# Reshaping a Nanobody Against a Phage Tail Assembly Protein

The target was a phage tail assembly protein from Sphingomonas, possibly a single domain of it. Its site combined helical surfaces with adjoining loops.

Target sequence: MSSNPDPNATLTIAVGLLTPELLAQLGALGATVTPDLDDPLVIDLPKPIEGPAGPVTQIVISEPTAAQIVQWDKLSGTEADIVAISVCAGIPRAVVEKLPARPLYKAARRIGAFLD

Starting nanobody: QVQLQESGGGLVQAGGSLRLSCAAAGRSSSKLNMGWFRQAPGKEREFVGTMDKTGDITYYADSVKGRFIISRDNAKNTVYLQMNSLKPEDTAVYYCAAVHFWLLGGVEYDYWGQGTQVTVSS

A model of the two together, with the target as the first chain:
């Protein structure tokens, strides 16, 4: 079982390939078009988290560079995950460690998509 | 995408040993967190064990702890499941699975193999 397709899956297409005709066809099929350039992801937090520059009310997940990936590539388990989120969101590890489960998992899924 | 392929399944007598391999291929296939699962006929898929991307951290289901050992060779993008002291109850299709983030491995794996049959005769 290599994958489990979602019948409501979002179709992602690079912005330069979107013609008016393709958009009309995708709309007629009920498809959702997600531009490949939709970077970064903004995740609103349910409560502010205190950070060194004041309260953090949202985190913004950006695609990592190779130099950034190296910062967590050799770390293990949860530590690797925390560092990856810290690096991709540009926030201290202490703030990442205070994230509630839903923002935490959403950040992890977005970063995983960039690493795909 | 990542593709996972299990191999090494087969027929073995109770008390015997078998080693499964899970080879990962694809553009972003290196150093994934890996899990092993199995499914016997008519039963739900059950967790067997997991290993983080570096090989430093492992967890095993109670039913296999002490008998099964996960190892990995990251140069070959391959994870192994050494199965010792096999019992007829270990008969199942064994699947490997992979995920980029360790914390997601408790919830959902991103990639799955096709499975390999292990049959343990009494």
């Amino acid at each position: 079982m290599s994958s489990n397709p979602d019948p409501n899956a979002t179709l992602t297409i690079a912005v330069g390939l979107l013609t008016p005709e393709l958009l009309a066809q995708l709309g007629a099929l009920g498809a959702t078009v997600t531009p490949d350039l939709d970077d970064p992801l903004v995740i609103d937090l349910p409560k502010p988290i205190e950070g060194p520059a004041g309260p953090v009310t949202q985190i913004v997940i950006s695609e990592p560079t190779a130099a950034q990936i190296v910062q967590w590539d050799k770390l293990s388990g949860t530590e690797a995950d925390i560092v990856a989120i810290s690096v991709c969101a540009g926030i201290p590890r202490a703030v990442v460690e205070k994230l509630p489960a839903r923002p935490l998992y959403k950040a992890a899924r977005r970063i995983g998509a960039f690493l795909d | 995408q990542v593709q996972l392929q299990e191999s090494g399944g087969g027929l073995v007598q109770a008390g015997g040993s078998l080693r499964l391999s899970c080879a990962a291929a694809g553009r972003s296939s290196s150093k994934l967190n890996m899990g092993w699962f199995r499914q016997a006929p008519g039963k739900e898929r059950e967790f067997v064990g997991t290993m983080d991307k570096t090989g430093d951290i492992t967890y095993y289901a109670d039913s296999v702890k002490g008998r099964f050992i996960i190892s990995r060779d990251n140069a070959k993008n391959t994870v192994y499941l050494q199965m010792n002291s096999l019992k007829p109850e270990d008969t199942a299709v064994y699947y490997c699975a992979a995920v980029h983030f360790w914390l997601l491995g408790g919830v959902e794996y991103d990639y799955w193999g096709q499975g390999t049959q292990v049959t343990v005769s009494s």

Every structure and binding outcome here was computed, not measured. Residues are numbered sequentially along each chain, not by an antibody scheme. Each variant was made by swapping binder residues in the current lead, initially the starting nanobody.

## 1. F101->G

Binder F101, in CDR3, lay against target D81, A84, A108, I111 and G112. Set against the current lead, the glycine variant was predicted to be far inferior. It had no reliable binding pose, probably because removing the ring left a largely nonpolar patch unfilled.

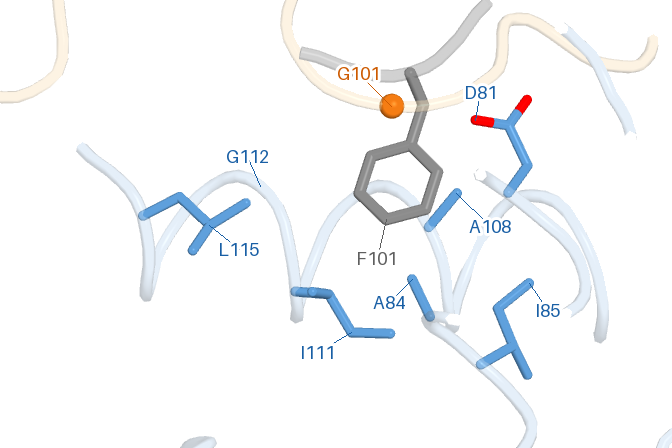
F101->G near target A84, A108 and I111, with the old side chain gray, the new residue orange and target residues blue. Only one of the repeated predictions is pictured each time, with dashes for its possible hydrogen bonds; the text goes by what most predictions agree on, which may be fewer bonds.

## 2. Y111->K

Binder Y111, in CDR3, hydrogen-bonded to target D116. Lysine rendered the binder far less potent in the prediction, with no dependable pose. A flexible positive side chain apparently could not replace the phenol, even near an acid.

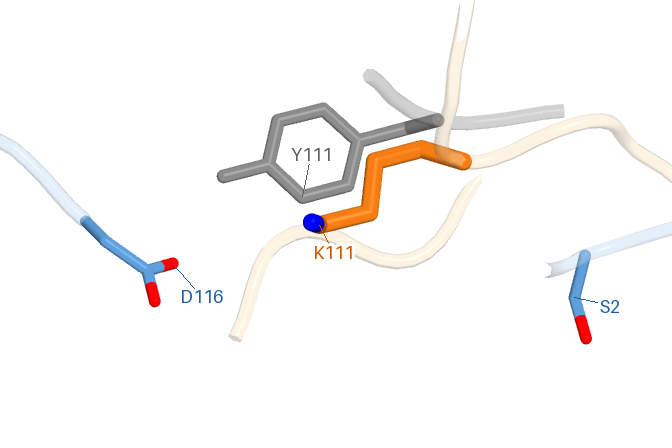
Y111->K with target S2 and D116.

## 3. K31->I and Y111->R

Binder K31, in CDR1, formed a salt bridge with target D73, while binder Y111 bonded to target D116. Carrying both swaps, the binder formed a much weaker predicted interaction and could not be placed confidently. Losing either polar contact could have been responsible.

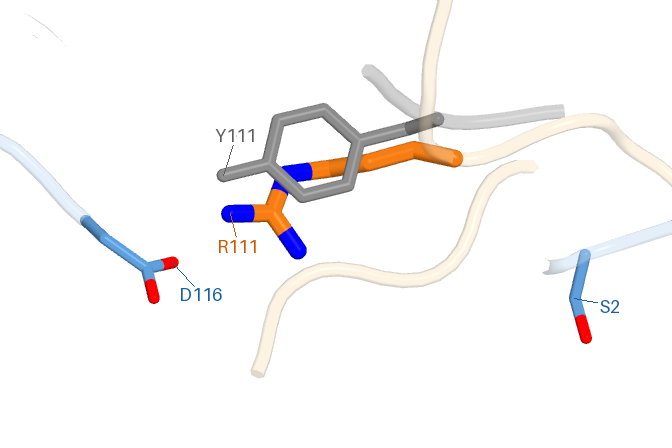
Y111->R with target S2 and D116.

## 4. K31->I

Here only the lysine paired with target D73 was replaced. The swap left the modelled hold far looser and the pose uncertain. Isoleucine was therefore damaging by itself, perhaps because its short, branched side chain could not reach that aspartate.

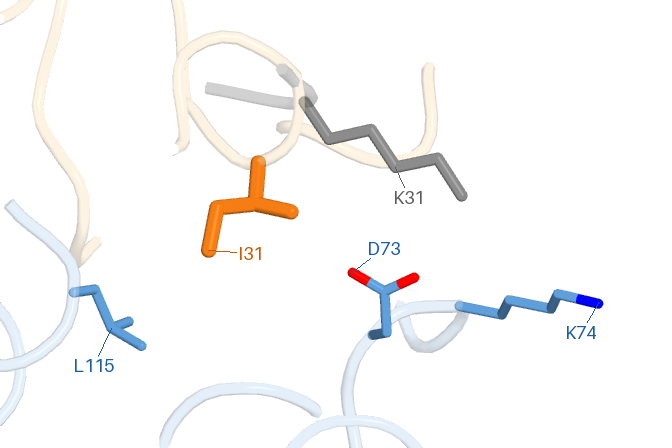
K31->I with target D73, K74 and L115.

## 5. S28->V and W102->Y

Binder S28, in CDR1, hydrogen-bonded to the backbone of target L115. In CDR3, W102 covered target G77 and bonded through its own backbone to target D81. The computed verdict was reduced binding.

Tyrosine kept both of the tryptophan's contacts, but valine, lacking a hydroxyl, found no lasting partner. The pose shifted, and binder V107 left target Y105. The missing hydrogen bond was a plausible cause, although neither swap was tested alone.

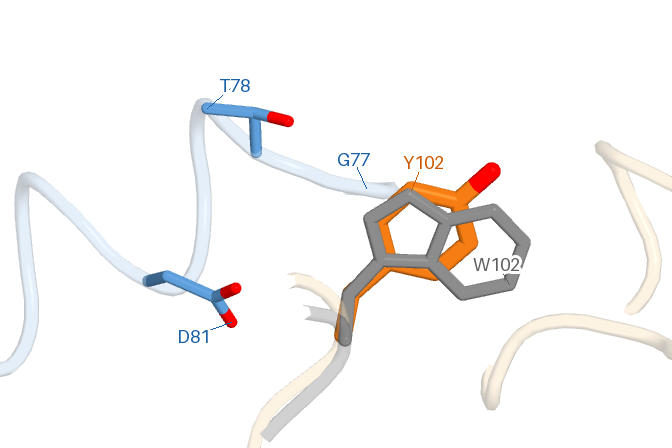
W102->Y with target G77, T78 and D81.

## 6. K53->V and D110->Q

Binder K53, in CDR2, hydrogen-bonded to the target backbone at W72 and L75; D110, in CDR3, had no persistent contact. The variant's predicted binding was far inferior to the current lead's. No convincing pose emerged. Valine's side chain cannot donate hydrogen bonds, making it the likelier culprit.

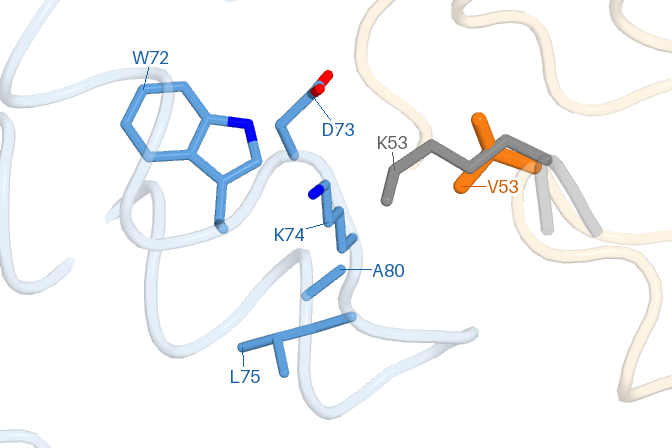
K53->V with target W72, D73 and L75.

## 7. F101->S and V107->I

Binder F101 occupied the patch around target A84 and I111, and V107, also in CDR3, touched target Y105. These swaps were predicted to render the binder far less potent. Its placement was unresolved. Small, polar serine probably left the same gap as glycine, though isoleucine may have contributed.

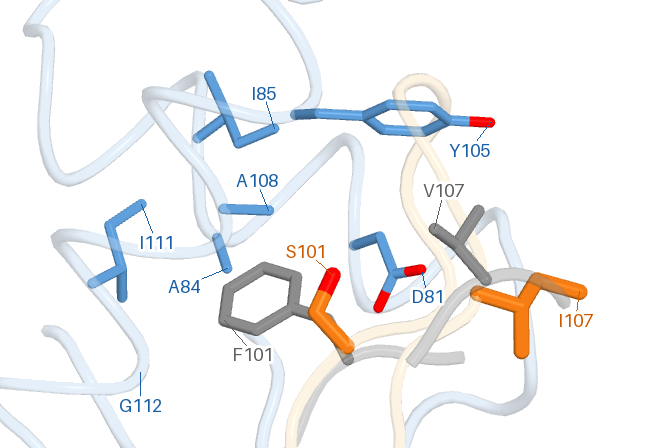
F101->S and V107->I with target A84, Y105, A108 and I111.

## 8. K31->R and V107->E

Binder K31 paired with target D73, and binder V107 rested on target Y105. With both replaced, the modelled interaction was stronger, and this variant became the current lead.

Arginine preserved the salt bridge, glutamate made no stable contact, and binder F101 lost touch with target G112. Arginine's broad charged group may have suited the aspartate, but the contacts did not explain the gain.

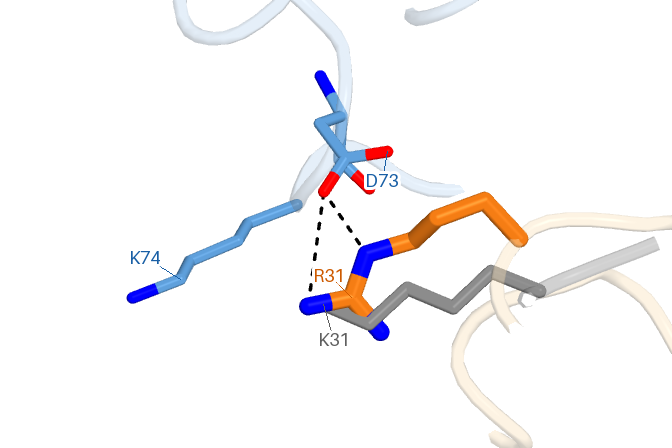
K31->R with target D73 and K74.

## 9. K53->Y and E107->M

Binder K53 now bonded to the target backbone at W72, D73 and L75, while binder E107 had no steady partner. The swaps left the predicted hold far looser, without a trustworthy pose. A bulky phenol probably could not mimic an amino group reaching several carbonyls, although methionine's effect was not isolated.

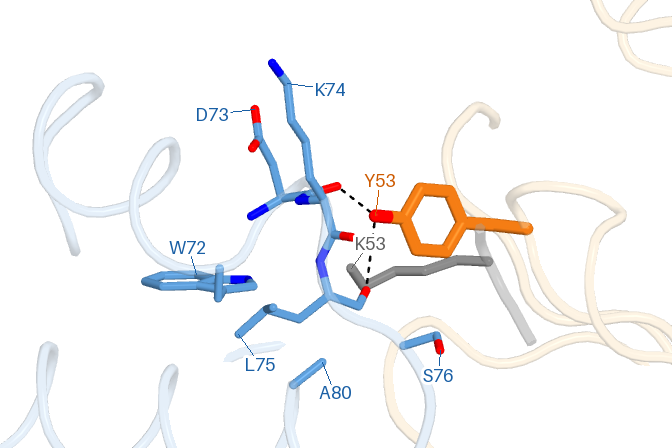
K53->Y with target W72, D73 and L75.

## 10. K53->L and F101->W

Binder K53 held that same backbone stretch, and binder F101 contacted target D81, A84, I85, A108 and I111. The predicted verdict was sharply reduced binding. No pose was well supported. Leucine removed the side-chain hydrogen-bond donor and tryptophan may have crowded the helical patch; either could have sufficed.

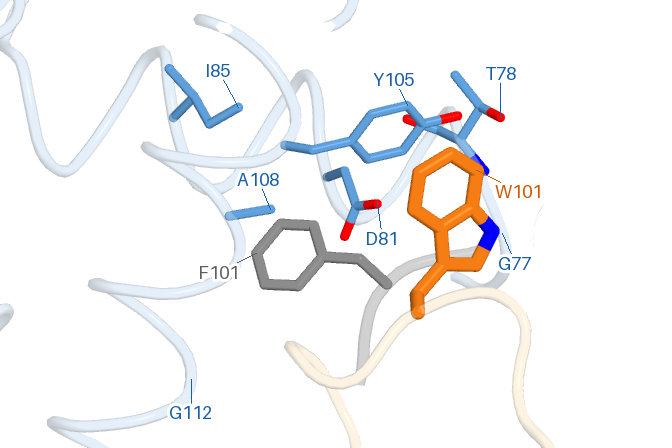
F101->W with target D81, I85, Y105 and A108.

## 11. H100->Y

Binder H100, in CDR3, sat against target G112 and L115 and hydrogen-bonded to target D116. The tyrosine variant's computed binding was superior, making it the current lead.

Tyrosine packed against all three residues without that hydrogen bond. Elsewhere, binder S28 settled against target L115, binder R31 reached target I69, and binder D110 formed a salt bridge with target R109. The larger ring may have seated the neighbouring loops better.

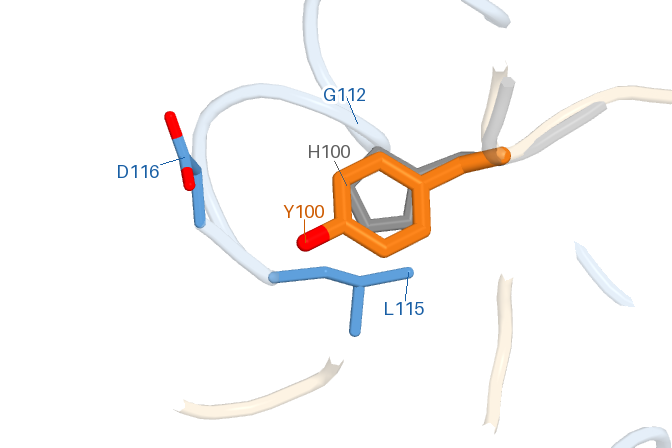
H100->Y with target G112, L115 and D116.

## 12. R31->Y and L103->F

Binder R31 touched target I69 and paired with target D73. In CDR3, L103 contacted target D81 and L104, its backbone bonding to the former. Carrying both swaps, the binder roughly matched the current lead in predicted binding, and neither was kept.

Tyrosine retained the packing without the salt bridge. Phenylalanine additionally reached target I85, Y105 and A108, while binder L104 lost target A108. Gains and losses may have cancelled.

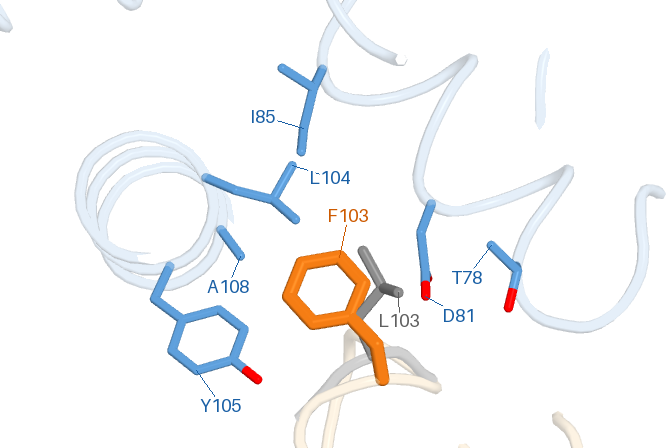
L103->F with target D81, I85, L104, Y105 and A108.

## 13. T54->V and L104->S

Binder T54, in CDR2, hydrogen-bonded to target S76; binder L104, in CDR3, lay across target Y105, A108 and R109. The swaps left the modelled hold looser.

Valine touched target K74 and S76 without the hydrogen bond, and serine made no lasting contact. Binder F101 also traded target I85 for L115. Both the lost hydroxyl at 54 and the lost bulk at 104 plausibly mattered.

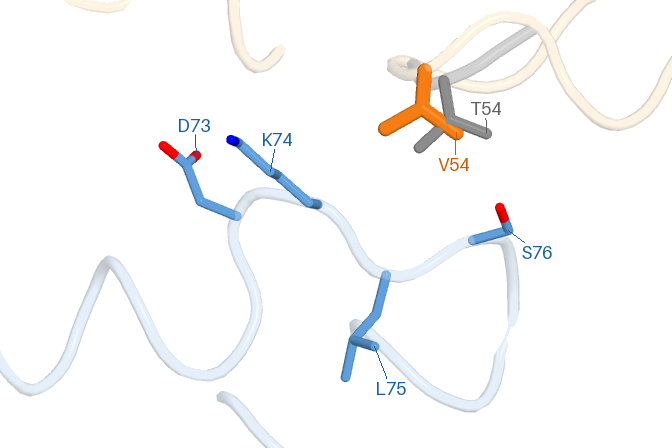
T54->V with target K74 and S76.

## 14. R27->H and W102->S

Binder R27, in CDR1, hydrogen-bonded to the backbone of target D116, while binder W102 engaged target G77 and D81. The computed verdict was greatly reduced binding, with no credible pose. Histidine may have been too short, or serine too small to cover the surface at the target's glycine.

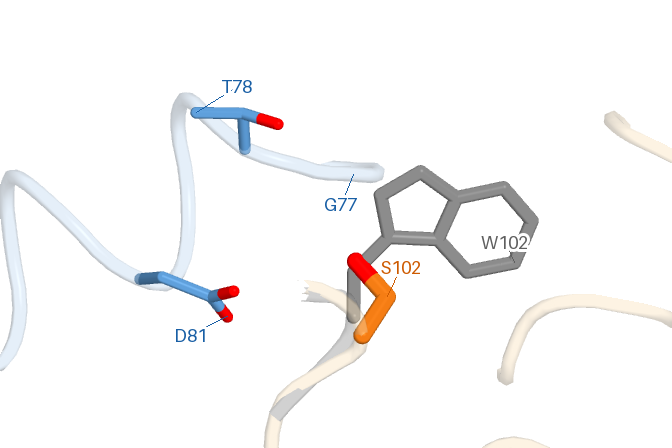
W102->S with target G77, T78 and D81.

## 15. L104->F and G105->R

Binder L104 rested on target Y105, A108 and R109; its neighbour G105 had no regular contact. This variant was predicted to be superior and became the current lead.

Phenylalanine kept the same partners, and arginine gained no steady ones. The ring may have covered the helix more fully, or replacing glycine may have stiffened CDR3; the contacts could not distinguish these explanations.

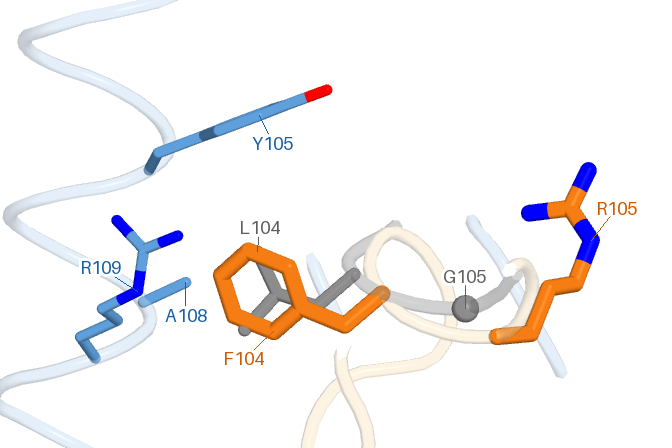
L104->F and G105->R with target Y105, A108 and R109.

## 16. D52->G and F101->M

Binder D52, in CDR2, touched target S76 and bonded to the backbone of target G77, while binder F101 filled its helical patch. The swaps rendered the binder far less potent in the prediction.

Glycine lost both contacts. Methionine kept most of the ring's partners but missed target I85, and binder F104 lost its helix contacts. A few new contacts elsewhere apparently could not offset disruption in both loops.

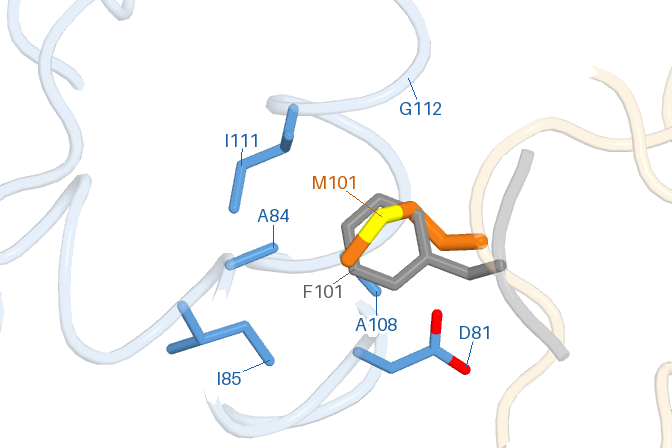
F101->M with target D81, A84, I85, A108 and I111.

## The final design and what the target favors

The best design came from variant 15 and carried K31->R, H100->Y, L104->F, G105->R and V107->E. It had a confidently modelled interface and far better predicted binding than the start.

Final sequence: QVQLQESGGGLVQAGGSLRLSCAAAGRSSSRLNMGWFRQAPGKEREFVGTMDKTGDITYYADSVKGRFIISRDNAKNTVYLQMNSLKPEDTAVYYCAAVYFWLFRGEEYDYWGQGTQVTVSS

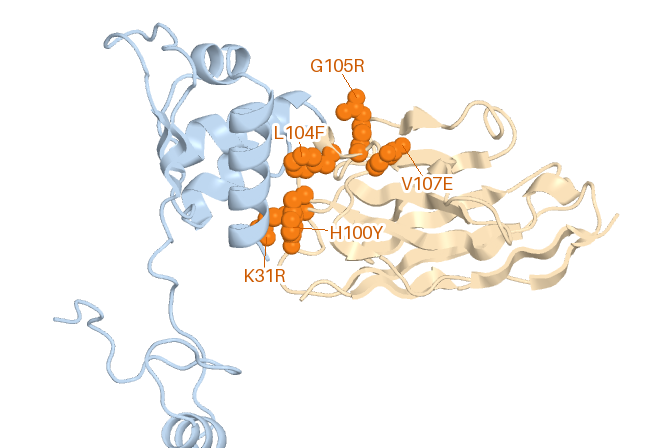
The final complex, with the target pale blue, the binder pale orange and side chains differing from the start as orange spheres.

The predictions favored a hydrophobic, largely aromatic CDR3: tyrosine at 100, phenylalanine at 101 and 104, tryptophan at 102, and leucine or possibly phenylalanine at 103. The backbone at binder 102 and 103 supplied hydrogen bonds to target D81.

Around that core, they favored polar partners: binder K53 for the backbone around target L75, binder D52, T54 and D56 around target S76, binder S28 for the backbone of target L115, and binder Y111 for target D116. Binder position 31 suited a side chain long enough to reach target D73, such as arginine.

The clearest choices to avoid, from single-swap predictions, were glycine at 101, lysine at 111 and isoleucine at 31. Paired swaps also argued, less directly, against replacing binder K53, shrinking binder residues 102 or 104, or removing the hydrogen-bonding side chains at 28, 52 and 54.